Side-chain replacements in a minibinder against a glyoxalase-like domain protein

The starting design was a 74-residue minibinder, modelled with two helices lying across a largely helical patch of a glyoxalase-like domain protein from Stappiaceae.

Target sequence: MSTHDLDTMQNTQPTVAISLSRIILYVRDVDISACFYSFFFGFKVVRTPTDRLTELVPENGGAHLLLHRAGKAQKLGQASVKLVFDVEDVQAFRKEANKKGLKFGPVHKADGYSFSNAKDPDGNSVQVSSRAYRDQDKGK

Starting binder: SAERRLIGKRKENFRFLDRILDVWDSYTPGERKAYGEQFIQILKVLLEEHPDHPVLQATGRRLLPEFQAAVAAD

Co-folded model of the target and the binder:
């Protein structure tokens, strides 16, 4: 590609890419949920005086969680959504988490990866999965 | 260092647990049952991870029996 062609392409491209970077999680109690995600999944908890939300920053990249205190009457744990955390060894993570007090269900096998589910304090689904480490050449 | 970052996160865990105890009676009985055994287990793990850290040990040894008593009162 010539230098002229690159200049032309740059002139027509958007200057800002859109990404899904943050998930707002409605929670009964911010301290309970911050402790849960920090302890079991390694999030750093960030609070600023001007921010109505508590931010959970992942240690090793990935999406941030934003904790919003739910309304008194708001029913929680009803979303048909899972928060999926990438781990290379699901059985090892599950074993350690169970010892630490987070009960993951049975390990399920899929095509070239495994996963297991648990619940957060408000009944939201969390999953650990090795899908991100799946060998596409060996997935059959 | 990775050790200093972990100690910082554990201090944050204790601060959250301390605040949770402070408002324990504001939770419903179902919420207290759902949270209580898990936080007792977290406190036990925190004490086991850092046997030689005097501040973490002192904090955990104070909080664990308070959580156990709060859960048992249900």
């Amino acid at each position: 590609m010539s230098t002229h062609d690159l200049d032309t392409m740059q002139n027509t491209q958007p200057t800002v890419a859109i990404s899904l970077s943050r998930i707002i999680l409605y929670v009964r109690d911010v301290d309970i949920s911050a402790c849960f995600y920090s302890f079991f999944f390694g999030f750093k908890v960030v609070r600023t005086p001007t921010d109505r939300l508590t931010e959970l920053v992942p240690e090793n990249g990935g999406a941030h969680l934003l904790l919003h205190r739910a309304g008194k009457a708001q029913k929680l744990g009803q979303a048909s959504v899972k928060l999926v955390f990438d781990v290379e060894d699901v059985q090892a993570f599950r074993k350690e988490a169970n010892k630490k007090g987070l009960k993951f269900g049975p390990v399920h096998k899929a095509d070239g990866y495994s996963f297991s589910n648990a619940k957060d304090p408000d009944g939201n689904s969390v999953q650990v999965s090795s899908r991100a480490y799946r060998d596409q050449d060996k997935g059959k | 260092s990775a050790e200093r970052r972990l100690i910082g996160k554990r201090k944050e865990n204790f601060r959250f647990l301390d605040r949770i105890l402070d408002v324990w009676d504001s939770y419903t009985p179902g919420e207290r049952k759902a949270y209580g055994e898990q936080f007792i287990q977290i406190l036990k793990v925190l004490l086991e991870e850092h046997p030689d850290h005097p501040v973490l040990q002192a904090t955990g040894r104070r909080l664990l029996p308070e959580f156990q008593a709060a859960v048992a009162a249900d």

The binder's first helix set F16 and I20 against the target helix carrying D31, I32 and C35, while its second reached the target's F39, F40 and K100. Every structure and binding verdict here came from computation, with nothing measured by experiment.

1. The first replacement was F39M, in the binder's second helix, where phenylalanine touched the target's I32 and C35. The variant was predicted to bind better and became the current lead. Methionine kept only I32, and binder Y27 lost its contact with that residue. A flexible chain may have fitted more easily than a ring, though the contacts alone did not explain the gain.

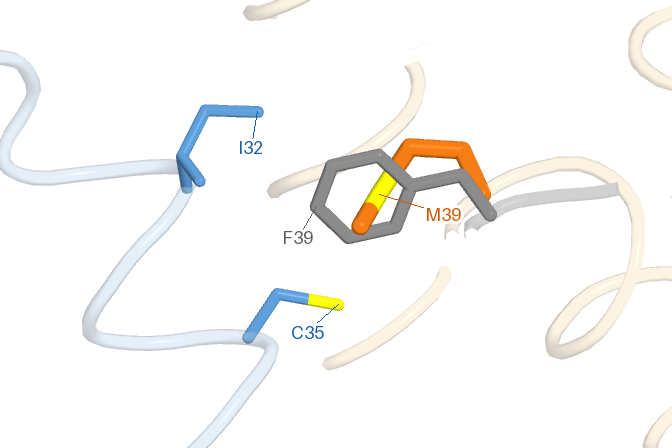
F39M beside target I32 and C35, with the old side chain in gray, the new one in orange and target residues in blue. Here and below, any dashes link polar atoms that lie close in one sampled model; the text follows the consensus of the predictions, so the two can differ.

2. Next came A34K+Q38L+M39F, all in the second helix. A34 had no steady partner, Q38 rested on target F36 and F40, and M39 met target I32. The combination came out far behind in the prediction. The model could not place it reliably, and the blame could not be assigned to any one replacement.

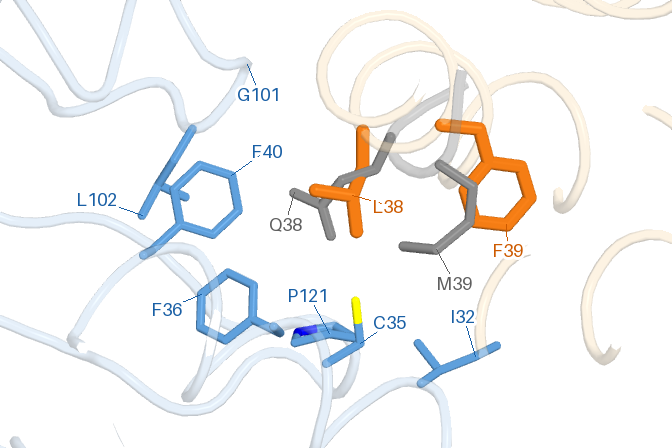
Q38L and M39F among target I32, C35, F36 and F40.

3. F16A removed a first-helix ring that lay against target D31, A34, C35 and V45. This variant was predicted to bind far worse, and no dependable pose emerged. Alanine's methyl group presumably could not fill the space between the target's helix and the strand carrying V45.

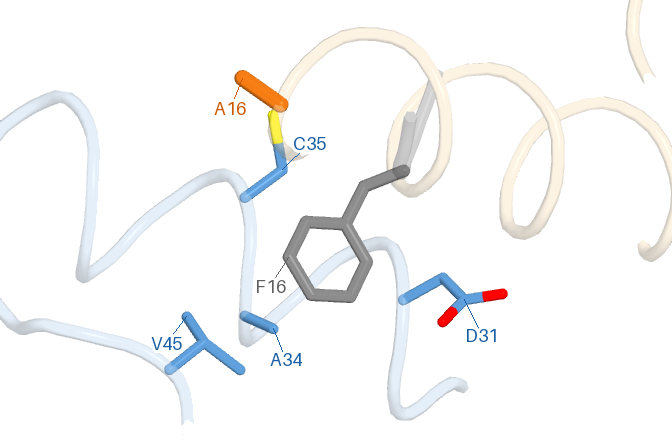
F16A laid onto the lead's pose, with target D31, A34, C35 and V45.

4. K9R changed a first-helix lysine that hydrogen-bonded to the backbone of target G42 and formed a salt bridge with target E59. It outperformed the current lead in silico and was carried forward. Arginine kept the bridge and touched G42 without the hydrogen bond, while binder R5 also paired with E59. That added charge pairing may have supplied the benefit.

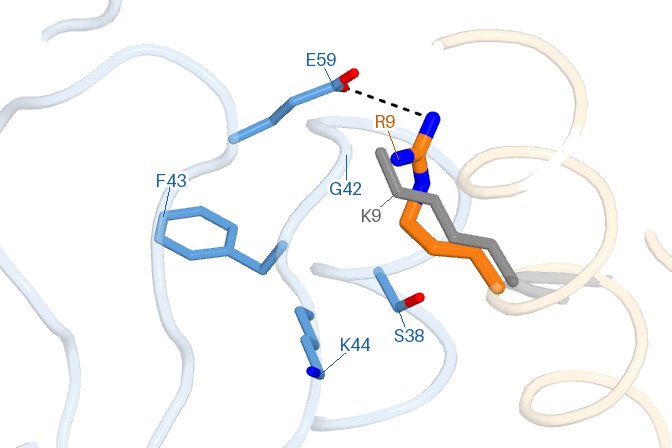
K9R near target G42 and E59.

5. F16A was then applied to the new lead, where the ring touched target D31, A34, C35, V45 and R47. The replacement was expected to hurt badly. Again the binder found no reliable placement, suggesting that arginine at position 9 could not make up for the missing ring.

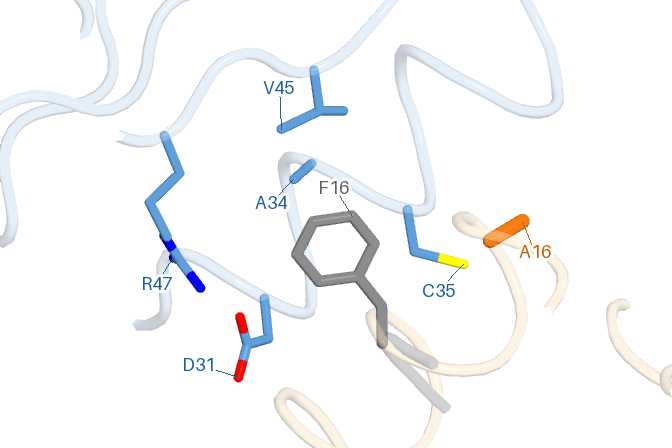
F16A superimposed on the lead's pose, with target D31, A34, C35, V45 and R47.

6. This step combined R9K+F16A+Q38L. R9 had met target G42 and E59, F16 had covered the patch around target A34, and Q38 had touched target F36 and F40 while hydrogen-bonding to the backbone of G101. By the model, the variant was far less likely to bind. K9 only grazed target S38, A16 kept just C35, and L38 just F36; binder R10 and L17 lost contacts too. Given the earlier steps, F16A was the likeliest cause.

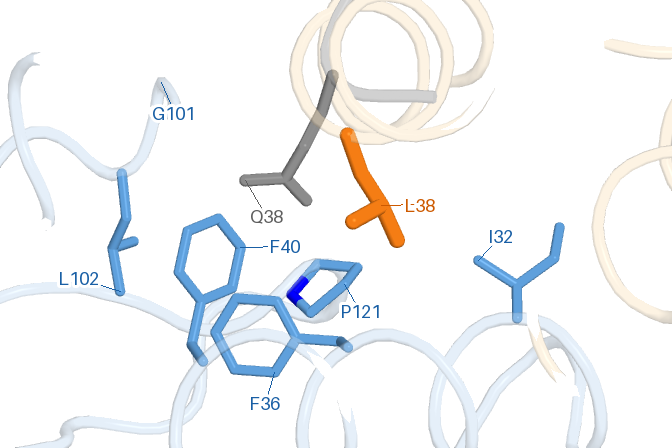
Q38L with target F36, F40 and G101.

7. R9K+Q38L+L46I altered the same R9 and Q38, along with a second-helix leucine resting on target F39. This set came out ahead in the prediction and became the current lead. K9 hydrogen-bonded to the backbone of target G42 and bridged to E59, L38 lay against target F40, and I46 stayed on target F39. Binder N13 and M39 gained contact with target C35, while L17 loosened from it and binder I42 left target F40. The nonpolar surfaces may have settled into a better fit, but no single replacement could be credited.

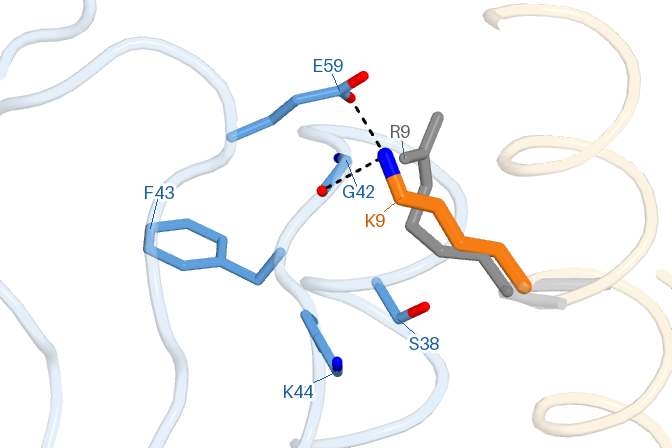
R9K beside target G42 and E59.

8. L17M replaced a first-helix leucine that now only brushed target C35. The change was expected to help, and it was kept. Methionine made equally faint contact, but binder I42 regained target F40, so the benefit may have been indirect, through the way the two helices sat together.

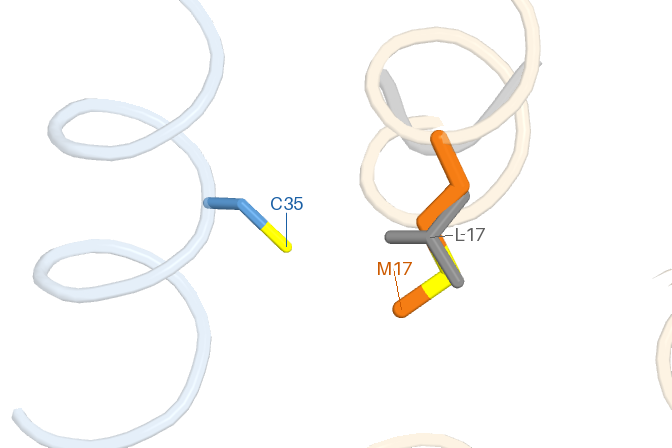
L17M next to target C35.

9. E31T exchanged a second-helix glutamate that just reached target R28. Predicted binding was about the same, and the current lead stood. Threonine had no steady partner, and there was probably little to lose, since the starting design's salt bridge here had already faded.

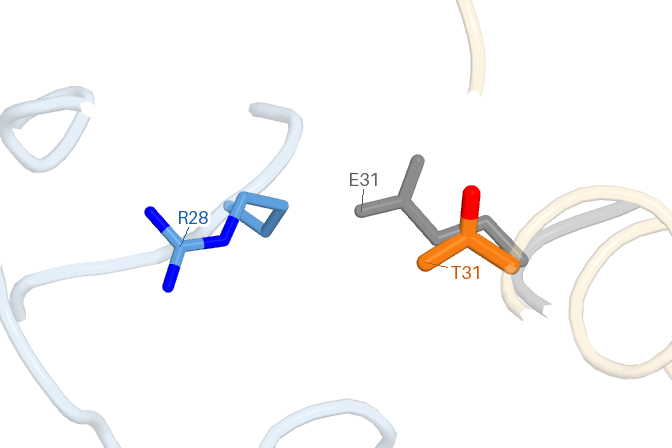
E31T near target R28.

10. L38P put proline into the second helix, where leucine leaned on target F40. It underperformed by a wide margin in silico. Proline made no lasting target contact, and binder K9, Y35 and Q41 each gave up a contact, although others appeared. Lacking a backbone amide hydrogen, proline probably distorted the helix as well as vacating a nonpolar site.

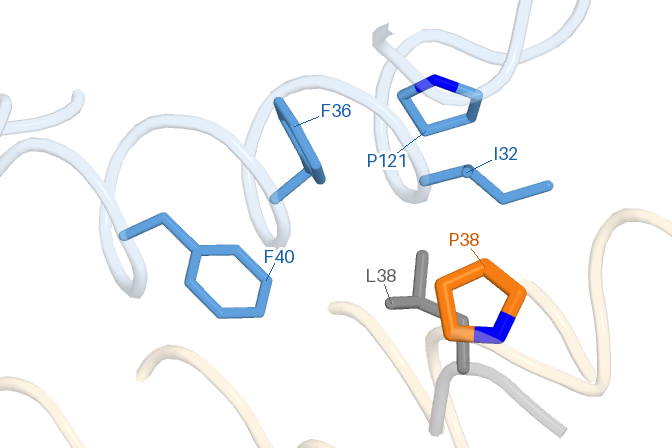
L38P with target F36 and F40.

11. I20L swapped isomers at a first-helix position touching target D31 and I32. The variant was predicted to bind worse and was set aside. Leucine reached the same residues, so the contacts offered no explanation. Isoleucine, branched closer to the backbone, may simply have matched the surface better.

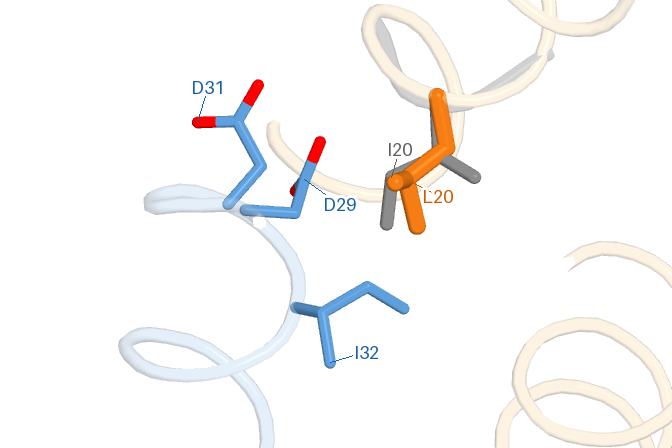
I20L against target D31 and I32.

12. With M39W, tryptophan took the place of the methionine lying against target I32 and C35. The prediction put it far behind the current lead. Both contacts survived, but binder Y35 came away from target D29, and new hydrogen bonds from binder N13 and Q41 did not compensate. Like the first step, this suggested a site better suited to a slim, flexible chain than to a ring.

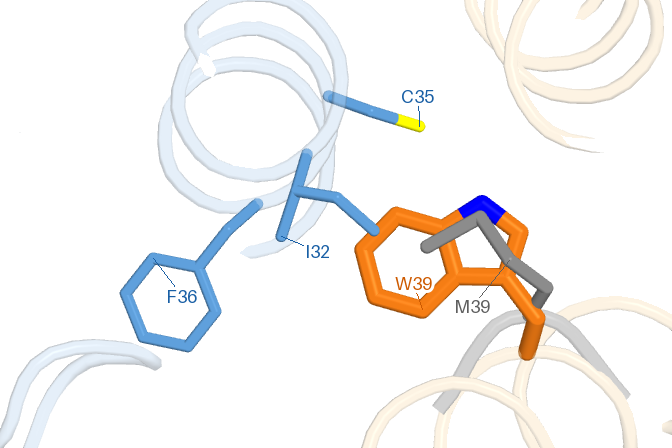
M39W beside target I32, C35 and F36.

13. I20Y+M39Y+I46W introduced aromatic residues where I20 touched target D31 and I32, M39 touched target I32 and C35, and I46 touched target F39. The model rated this design far less likely to bind. Y39 kept its partners, but Y20 had no steady contact, W46 only skimmed target F39, and binder K9 and R10 lost interactions. The combined bulk may have pushed the surfaces apart, though each replacement's share was unknown.

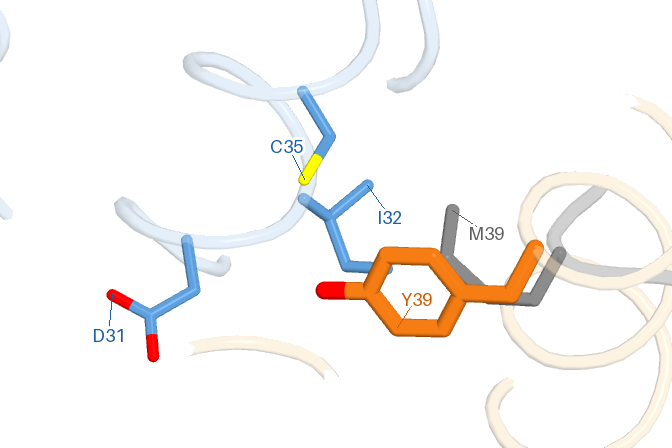
M39Y with target D31, I32 and C35.

14. Q41R placed a positive charge in the second helix, where glutamine lay along target K100 and G101. It came out roughly level in the prediction and was not adopted. Arginine kept only G101, while binder R10 no longer sat near the like charge of K100. A small loss and a small relief may have cancelled.

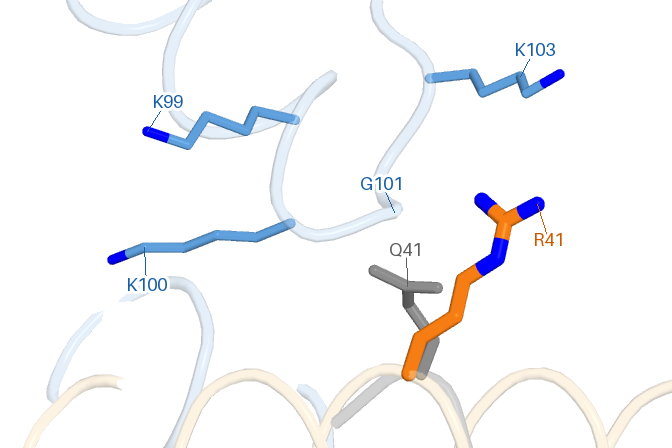
Q41R near target K100 and G101.

15. One turn along that helix, V45K replaced a valine nestled against target F39 and K100. This was expected to hurt severely. Lysine kept both neighbors and added a hydrogen bond to the backbone of target K99, but target K100 lost its salt bridge with binder E49 and its contact with binder Q41. A positive charge probably sat poorly beside a phenyl ring and the target's own lysines.

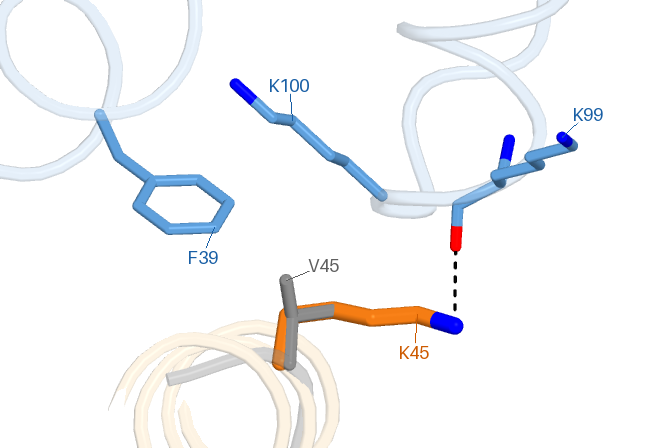
V45K among target F39, K99 and K100.

16. Y35W enlarged a second-helix ring that rested on target D29 and I32. In silico it performed about the same, leaving the current lead in place. Tryptophan also reached target R28 and P121 and hydrogen-bonded to the latter's backbone. The contacts did not reveal why that wider reach brought no advantage.

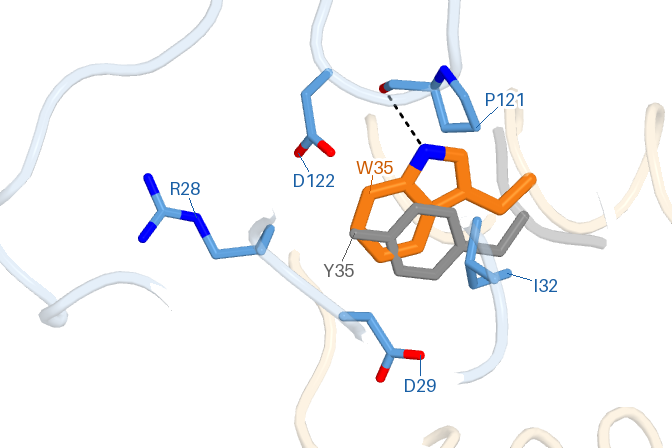
Y35W with target R28, D29, I32 and P121.

The best design overall was the lead from step 8, predicted to bind far better than the start and with a confidently modelled interface. It carried L17M+Q38L+F39M+L46I, position 9 having returned to lysine.

Final binder: SAERRLIGKRKENFRFMDRILDVWDSYTPGERKAYGELMIQILKVILEEHPDHPVLQATGRRLLPEFQAAVAAD

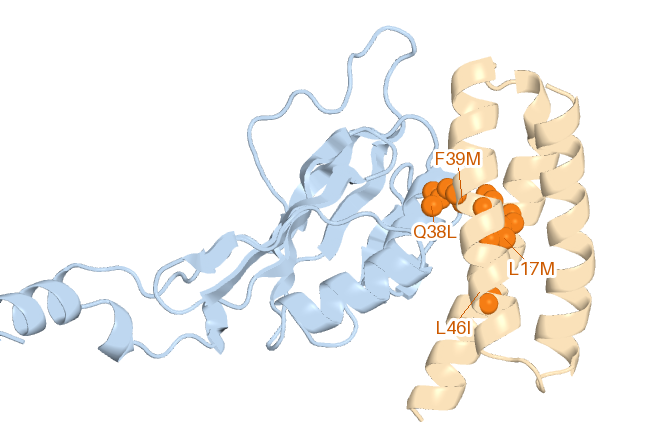
The whole final complex, with the target in pale blue, the binder in pale orange and side chains that differ from the start as orange spheres.

For this target, the predictions favored a closely fitted nonpolar center with charged partners around it. On the binder's first helix, that meant phenylalanine at 16, over target A34, C35 and V45, isoleucine at 20, against target D31 and I32, and methionine at 17. On the second, it meant flexible methionine at 39, against target I32 and C35, and aliphatic side chains at 38, 42, 45 and 46, covering target F39 and F40. At the rim, binder R5 and K9 paired with target E59, binder R19 with target D31, and binder E49 with target K100. Binder positions 31, 35 and 41 tolerated the replacements tried, without gain.

The predictions argued against shrinking the binder's F16 to alanine, and against leucine at 20, aromatic rings at 39, proline at 38 and lysine at 45. Added contacts were no guarantee of better predicted binding; a side chain's shape and charge appeared to matter more.